User: The target is Ribonuclease VapC, from unclassified Candidatus Omnitrophota, and the starting binder is an antibody Fv, with each chain numbered sequentially from its first residue.
Target sequence: MTFLDTNVILRYFVWDDPVKGERARRLFARIHAGRERVMTSVLVVAEVVWVAESQYGYPKVKLIELLQRFLNTPNLEIDRKDLLLAAVNLFELQPIDFIDAYHAVLMQTLGIQQIYSYDTDFDHVAGLRRIEP
Starting binder, heavy chain (H:) and light chain (L:): VH: EVQLQESGPSLVKPSQTLSLTCSVTGDSVTSEAWSWIRKFPGNKLEYMGYITYIGRTFYHPSLKSRISITRDTSKNQHYLQLSSVTTEDTATYYCANGLLEYWGEGTLVTVSA VL: DIVLTQSPATLSVTPGDSVSLSCRASQSVLVLLHWYQQKSHESPRLLIKYASTLVSGIPSRFSGSGSGTDFTLSINSVETEDFGMYFCQQGYGSPFTFGGGTKLEIK

Backbone model:
Amino acid sequence: MTFLDTNVILRYFVWDDPVKGERARRLFARIHAGRERVMTSVLVVAEVVWVAESQYGYPKVKLIELLQRFLNTPNLEIDRKDLLLAAVNLFELQPIDFIDAYHAVLMQTLGIQQIYSYDTDFDHVAGLRRIEP
Amino acid sequence: EVQLQESGPSLVKPSQTLSLTCSVTGDSVTSEAWSWIRKFPGNKLEYMGYITYIGRTFYHPSLKSRISITRDTSKNQHYLQLSSVTTEDTATYYCANGLLEYWGEGTLVTVSA
Amino acid sequence: DIVLTQSPATLSVTPGDSVSLSCRASQSVLVLLHWYQQKSHESPRLLIKYASTLVSGIPSRFSGSGSGTDFTLSINSVETEDFGMYFCQQGYGSPFTFGGGTKLEIK
């Protein structure tokens, strides 16, 4: 079991360094084939999304494609990957960012309906009530 | 407050294209995802697909070769086209929002010679 | 596709009875399971979202429970307007799918 860090994921999906990208592609080929078992965290996924958006200018459609390809990689373990997969669907269907979609799914799963937030984007999330301190 | 209304022909001949319109009031087709669902005789519901607020579409894999979902933001409408219909496409067709919270009244479409 | 199996197919009851309707998913859908009522000649009406959250305007005699693969819709003291079809729907996997329905009818 090996931990998969943000920068390897980015080289593979963004392809901004062909040498490191090719090495990452070979790693992902081994993962798909079941020759490698890897894991990562929700925090790494969040960082990948943030970097792709902020540093590489990915529009939402490309972020969704990246997330779908990455999260559906076989032999990749992520604690609460089920929440991440559900969050991608909400991210596509609602005008909110991915991190907000993840938290909305988490709150739904826990039965939590209210959020303290200054971010009015949560007003777009059905079934959640935004309040300010 | 959001209201949806389906419109289109109630009778379509086999091999033709079924075309339906969903008119939305109380919200914009660019602010949510919009879905099409159909209910077959015998009470089976099938989710057909959606168009998102950014214009991306998803189609049920069994329909992917025959279905098109589009929108016209100036008319606040979205559309379903289903080509090469057969009698097995006879159903009540509904439009709804992406999370299926509010639905149109539905329109029965019969496919027969 | 994620298959939702509803049971029983038909439930015959007298007004005032309390009932439970079952929905079982072929794989975990977390709490992304929703319940609809559909009366004759009407469109589906959302009753319960996210397994257990009662939709605003729906009577409190309706409740939902469950997570993962096993879900229940309960009606405490059935009223005459409750007769009709009940469907579960999962919003976890693509495509979204519906159960085959349970018909609630007067005995």
All structures and binding effects discussed here come from a prediction model, not from laboratory measurement. The first variant pairs H: Y to F at position 53 with L: Y to D at position 92. Is binding gained or reduced?

Expert: In the baseline, H:Y53 in CDR-H2 hydrogen-bonds to the target's K60 and packs against P95. L:Y92 in CDR-L3 packs on the target's D82 and A86, while its backbone hydrogen-bonds to N89. Predicted binding is reduced, by a large margin, so the baseline stays. The model finds no reliable placement for F53 or D92, so there are no new contacts to read. One likely factor is charge: D92 would put a negative group beside the target's negative D82. The pair can't be separated, though.

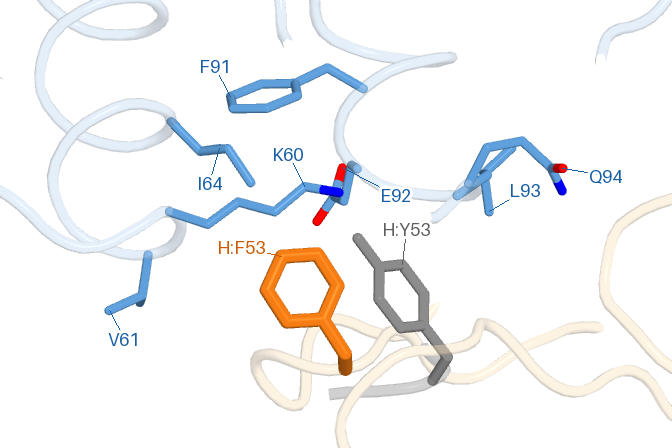
H: Y to F at position 53 near target residues K60, E92 and Q94, with the old side chain in gray, the new one in orange and the target in blue. Only one of the repeated predictions is pictured each time, with dashes for its possible hydrogen bonds; only those that persist from model to model count as bonds in the text.

User: Next, H: Y to L at position 53 comes with L: Y to E at position 50. How does that alter the way the binder recognises the target?

Expert: H:Y53 has the K60 and P95 contacts just described. L:Y50, in CDR-L2, hydrogen-bonds to the target's Q108 and packs on it. Predicted recognition worsens greatly, and the baseline stands. Neither new side chain is placed with confidence. L53 has no polar group to replace the tyrosine's hydrogen bond to K60, which may contribute, but E50 could be equally to blame.

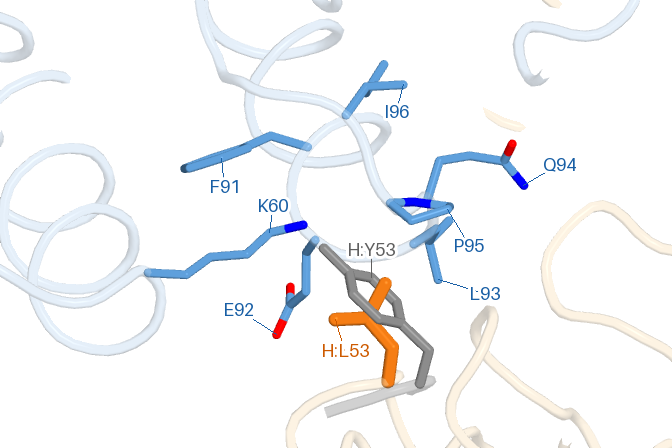
H: Y to L at position 53, shown with target residues K60, Q94 and P95.

User: What about H: Y to H at position 50 together with H: E to D at position 101? Enhancing, neutral or detrimental?

Expert: H:Y50 sits in CDR-H2, where it hydrogen-bonds to the target's E92 and packs on E92 and L93. H:E101, in CDR-H3, makes only a marginal contact with A126. The pair is predicted to be detrimental to affinity, plainly though not drastically, and is not carried forward. The new interface is too uncertain to interpret. Histidine is a smaller ring than tyrosine, so it probably covers L93 less well, but the share owed to D101 is unknown.

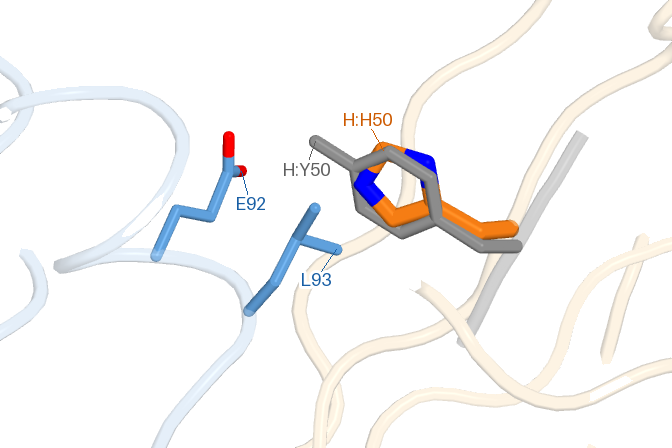
H: Y to H at position 50 beside target residues E92 and L93.

User: Now H: E to D at position 101 again, this time with L: Y to F at position 92. Stronger binder, weaker binder, or no change?

Expert: The old residues are familiar: H:E101 grazes the target's A126, and L:Y92 packs on D82 and A86 with its backbone bonded to N89. The prediction is no change, so the baseline is kept. D101 still grazes A126, and F92 keeps both the packing and the backbone hydrogen bond. L:K49, a framework residue, also comes to rest on A126. Phenylalanine retains the aromatic ring, which is probably why losing the hydroxyl costs so little here.

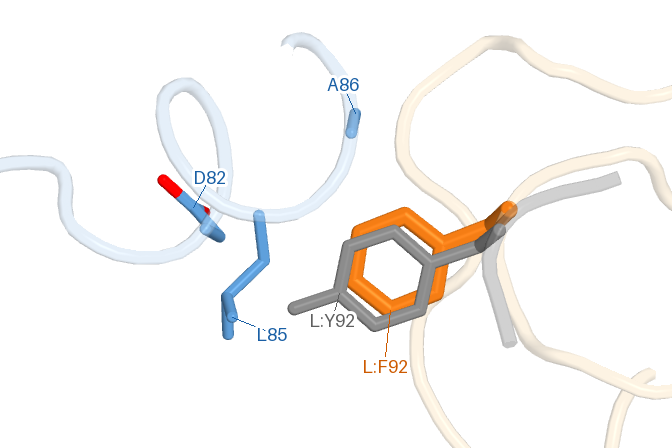
L: Y to F at position 92 against target residues D82, L85 and A86.

User: Try H: E to N at position 101 on its own. Where would that leave the binder relative to the baseline?

Expert: Again the starting point is E101's slight contact with the target's A126. The variant is expected to fare worse than the baseline, which remains in place. N101 has no steady contact with the target. Asparagine lacks the negative charge that both glutamate and aspartate carry, so that charge may matter. A126 offers it no charged partner, however, so the contacts don't really explain the loss.

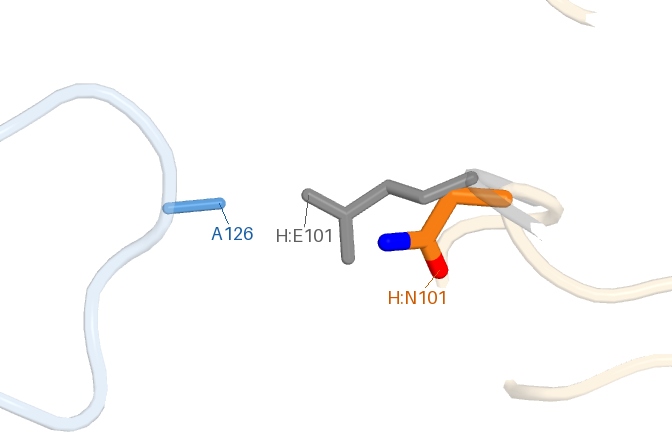
H: E to N at position 101 near target residue A126.

User: The next variant has H: A to N at position 33 and L: F to W at position 96. Does it still hold onto the target as well as before?

Expert: H:A33 in CDR-H1 and L:F96 in CDR-L3 both pack on the target's L93. The modelled answer is no: it holds on far less well, and the baseline is unchanged. No trustworthy pose emerges for N33 or W96. Both replacements are larger, and asparagine is also polar, which is a poor match for a leucine. Which one does the damage is unresolved.

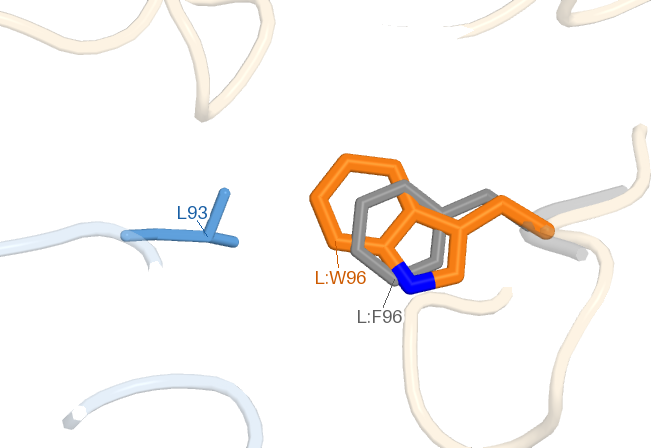
L: F to W at position 96 beside target residue L93, with the variant laid onto the earlier design's pose.

User: And H: E to Q at position 32 alone? Is binding gained or reduced?

Expert: H:E32, in CDR-H1, makes only faint contact with the target's L93 and Q94. Predicted binding is strongly reduced, so this replacement is dropped. Q32 can't be placed confidently. Glutamine is close to glutamate in size but has no charge, so the lost negative charge is the obvious suspect. The listed contacts show nothing for that charge to pair with, and the size of the effect stays unexplained.

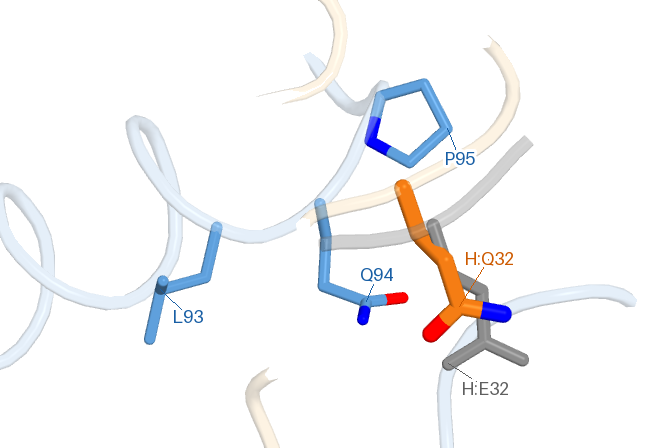
H: E to Q at position 32 near target residues L93, Q94 and P95.

User: Consider H: R to P at position 56 with L: S to T at position 94. How is recognition affected?

Expert: H:R56 in CDR-H2 forms a salt bridge with the target's E92 and packs on V61, I64 and E92. L:S94 in CDR-L3 just brushes N89. Recognition is predicted to worsen greatly, and the baseline holds. The model commits to no position for P56 or T94. Proline carries no charge, so it cannot form the salt bridge to E92, which is a likely part of the loss. T94 can't be cleared on this evidence.

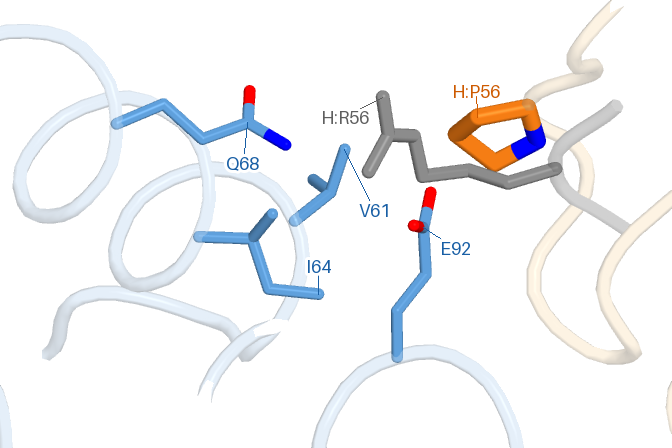
H: R to P at position 56 with target residues V61, I64, Q68 and E92.

User: Two CDR-L1 replacements now: L: L to F at position 30 and L: L to A at position 32. How would you classify them?

Expert: L:L30 packs on the target's D82 and L83, while L:L32 only skims A86 and Q108. Together they are predicted to be strongly detrimental, and neither is adopted. Their new contacts can't be read with any confidence. One side chain grows and the other shrinks, so either change in size could disturb the fit. The contacts don't say which.

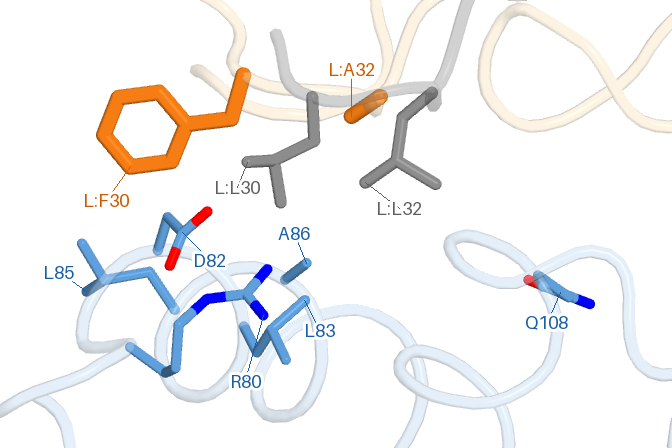
L: L to F at position 30 and L to A at position 32, near target residues D82, L83, A86 and Q108.

User: Back in CDR-H2, take H: Y to L at position 50 and H: I to V at position 54. Which bin: stronger, weaker, or no change?

Expert: H:Y50 has its hydrogen bond to the target's E92 and its packing on E92 and L93. H:I54 packs on K60. The predicted bin is weaker binder, by a wide margin, so the baseline stays. Neither L50 nor V54 settles into a dependable pose. Leucine's side chain cannot hydrogen-bond to E92, which probably hurts. Valine is only slightly smaller than isoleucine, but its part remains untested.

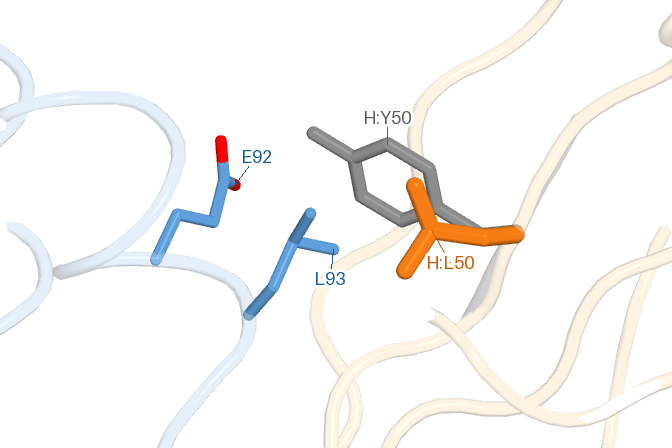
H: Y to L at position 50 beside target residues E92 and L93, with the variant laid onto the earlier design's pose.

User: What if H: Y to R at position 50 is combined with H: R to Q at position 56? How would that compare with the baseline?

Expert: Both old residues engage the target's E92: Y50 by a hydrogen bond and R56 by a salt bridge, with R56 also packing on V61 and I64. The variant is expected to be much worse than the baseline, which is retained. No new contacts are confidently modelled. Q56 is neutral and gives up the salt bridge. R50 brings a positive charge back nearby, but that evidently doesn't rescue the pair.

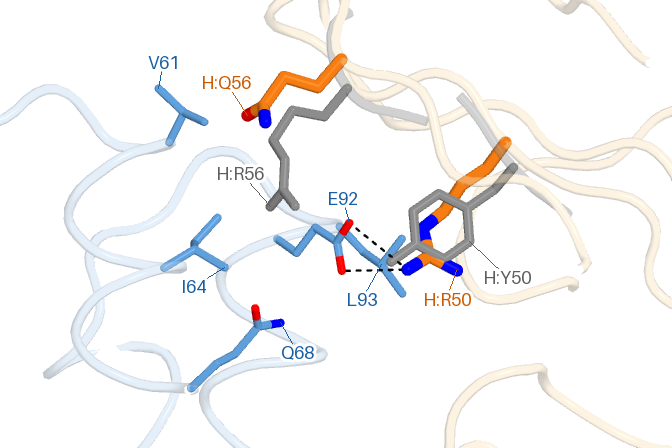
H: Y to R at position 50 and R to Q at position 56, around target residues V61, Q68, E92 and L93.

User: Then L: Y to I at position 50, alone. Does the binder hold on as well as before?

Expert: L:Y50 hydrogen-bonds to the target's Q108 and packs on it. The prediction here is yes, and even better, so this variant becomes the new baseline. I50 gives up the hydrogen bond but still packs on Q108 and now reaches A126, where L:K49 also makes contact. A nonpolar side chain suits a neighbour like A126, which is the likely reason for the gain.

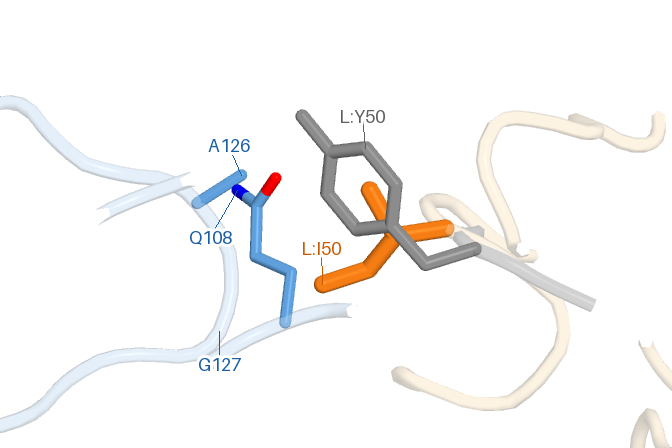
L: Y to I at position 50 with target residues Q108, A126 and G127.

User: With I50 in place, H: T to I at position 52 joins H: L to I at position 99. Is binding gained or reduced?

Expert: H:T52 in CDR-H2 packs on the target's E92, and H:L99 in CDR-H3 packs on Q94. Computed binding is greatly reduced, so the L:I50 baseline continues. Neither isoleucine gets a confident placement. At position 52, a bulkier, nonpolar side chain replaces a small polar one beside charged E92, which is a plausible cause. L99 changes shape more than chemistry, but it isn't ruled out.

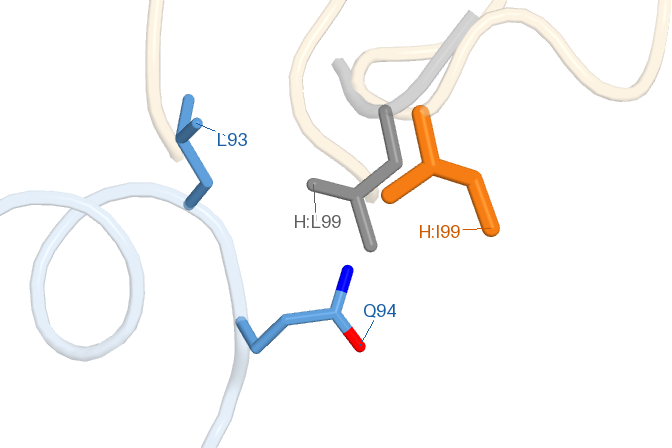
H: L to I at position 99 near target residues L93 and Q94, with the variant laid onto the earlier design's pose.

User: Suppose position 52 goes from H: T to S instead, along with L: L to R at position 32. How does recognition change?

Expert: T52 packs on the target's E92, and L:L32 barely meets A86 and Q108. Recognition is predicted to improve, and both replacements enter the baseline. S52 keeps the packing on E92. R32 hydrogen-bonds to Q108, and H:Y53 now also packs on K60 and Q94 as well as P95. Arginine's long polar side chain suits a polar partner like Q108, a likely contributor, though the gain belongs to the pair.

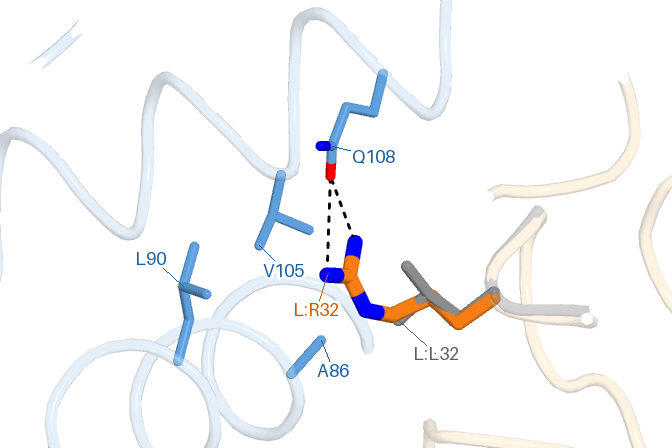
L: L to R at position 32 with target residues A86, L90, V105 and Q108.

User: Would L: R to H at that same position 32 be enhancing, neutral or detrimental?

Expert: R32 is the residue hydrogen-bonded to the target's Q108. The replacement is predicted to be detrimental, so arginine stays in the baseline. H32 only lightly touches A86, V105 and Q108, and the hydrogen bond is gone. H:Y53 picks up packing on L93, but that doesn't make up the difference. Histidine is shorter than arginine, which probably explains the weaker hold on Q108.

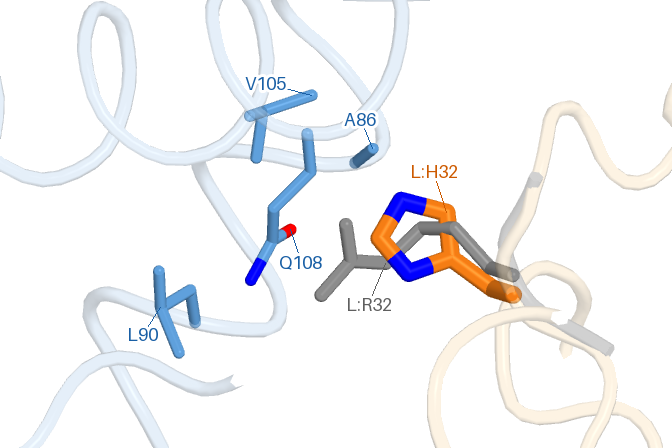
L: R to H at position 32 beside target residues A86, V105 and Q108.

User: Next, H: R to L at position 56 with L: Y to A at position 92. Stronger, weaker, or no change?

Expert: In the current baseline, H:R56 has its salt bridge to the target's E92, a hydrogen bond to Q68, and packing on V61, I64 and E92. L:Y92 packs on D82 and A86, with its backbone bonded to N89. The model's verdict is a much weaker binder, and the baseline is kept. L56 and A92 have no reliable pose. Leucine is uncharged and alanine has no ring, so each probably sacrifices something useful, in unknown proportion.

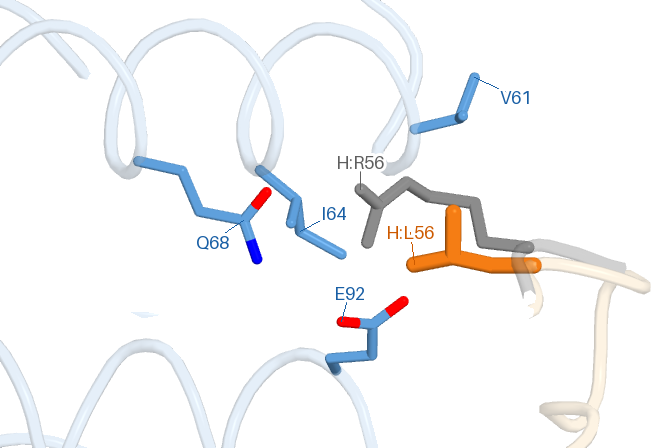
H: R to L at position 56 near target residues V61, I64, Q68 and E92, with the variant laid onto the earlier design's pose.

User: And H: I to L at position 54 with L: S to M at position 94? How would that fare against the baseline?

Expert: H:I54 packs on the target's K60 and V61, while L:S94 brushes N89. This variant is predicted to do better than the baseline and replaces it. L54 keeps the same two neighbours. M94 touches N89 and L93, both lightly, while L:F96 loses its packing on L93. Methionine's larger, nonpolar side chain may suit L93, but the contacts don't clearly account for the gain, and the two replacements can't be told apart.

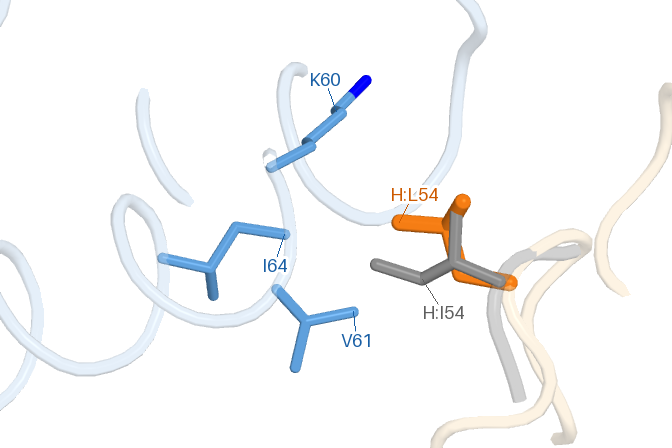
H: I to L at position 54 against target residues K60, V61 and I64.

User: Which design is the overall best, then?

Expert: It is this latest one, carrying H:S52, H:L54, L:R32, L:I50 and L:M94. It is predicted to bind far better than the starting Fv, with a confidently modelled interface.
Final binder: VH: EVQLQESGPSLVKPSQTLSLTCSVTGDSVTSEAWSWIRKFPGNKLEYMGYISYLGRTFYHPSLKSRISITRDTSKNQHYLQLSSVTTEDTATYYCANGLLEYWGEGTLVTVSA VL: DIVLTQSPATLSVTPGDSVSLSCRASQSVLVRLHWYQQKSHESPRLLIKIASTLVSGIPSRFSGSGSGTDFTLSINSVETEDFGMYFCQQGYGMPFTFGGGTKLEIK

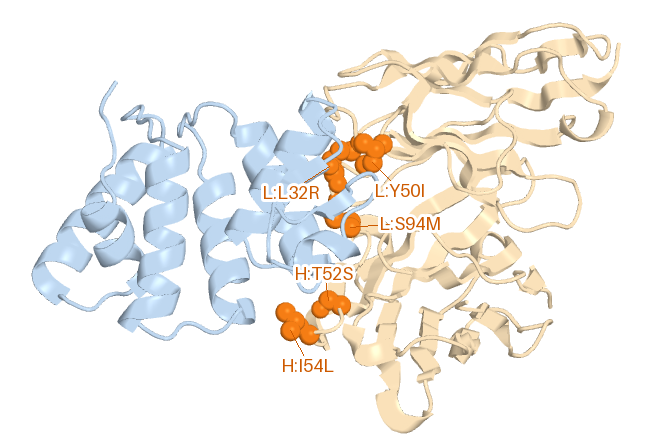
The whole final complex, with the target in pale blue, the binder in pale orange, and the side chains that differ from the start as orange spheres.

User: So what does this target want from a binder?

Expert: The predictions favor a heavy chain that meets the target's E92 with polar and positive groups. Keep arginine at H:56, for its salt bridge to E92 and hydrogen bond to Q68; proline, glutamine and leucine all sit in variants that fall far behind. Keep tyrosine at H:50, where histidine, leucine and arginine all appear in losing pairs. Keep tyrosine at H:53 too, since it serves K60, Q94 and P95 at once, and both phenylalanine and leucine come with large losses. Every one of those variants carries a second replacement, so the case is consistent rather than proven.

Around these, H:52 favors a small polar residue, and H:54 a nonpolar one such as leucine, against K60 and V61. Avoid removing the negative charges at H:32 and H:101. Each loss is predicted from a single replacement, even though the contacts don't explain it.

On the light chain, the clearest lesson is isoleucine at L:50, which improves the prediction by itself, beside Q108 and A126. Arginine at L:32 reaches Q108, and histidine there is worse. L:92 appears to need an aromatic ring near D82 and A86: phenylalanine is tolerated, while aspartate and alanine occur only in failing pairs. Methionine at L:94 is promising but never isolated. Finally, be wary of changing H:33, L:30 or L:96, where the only replacements tried belong to pairs that lose badly.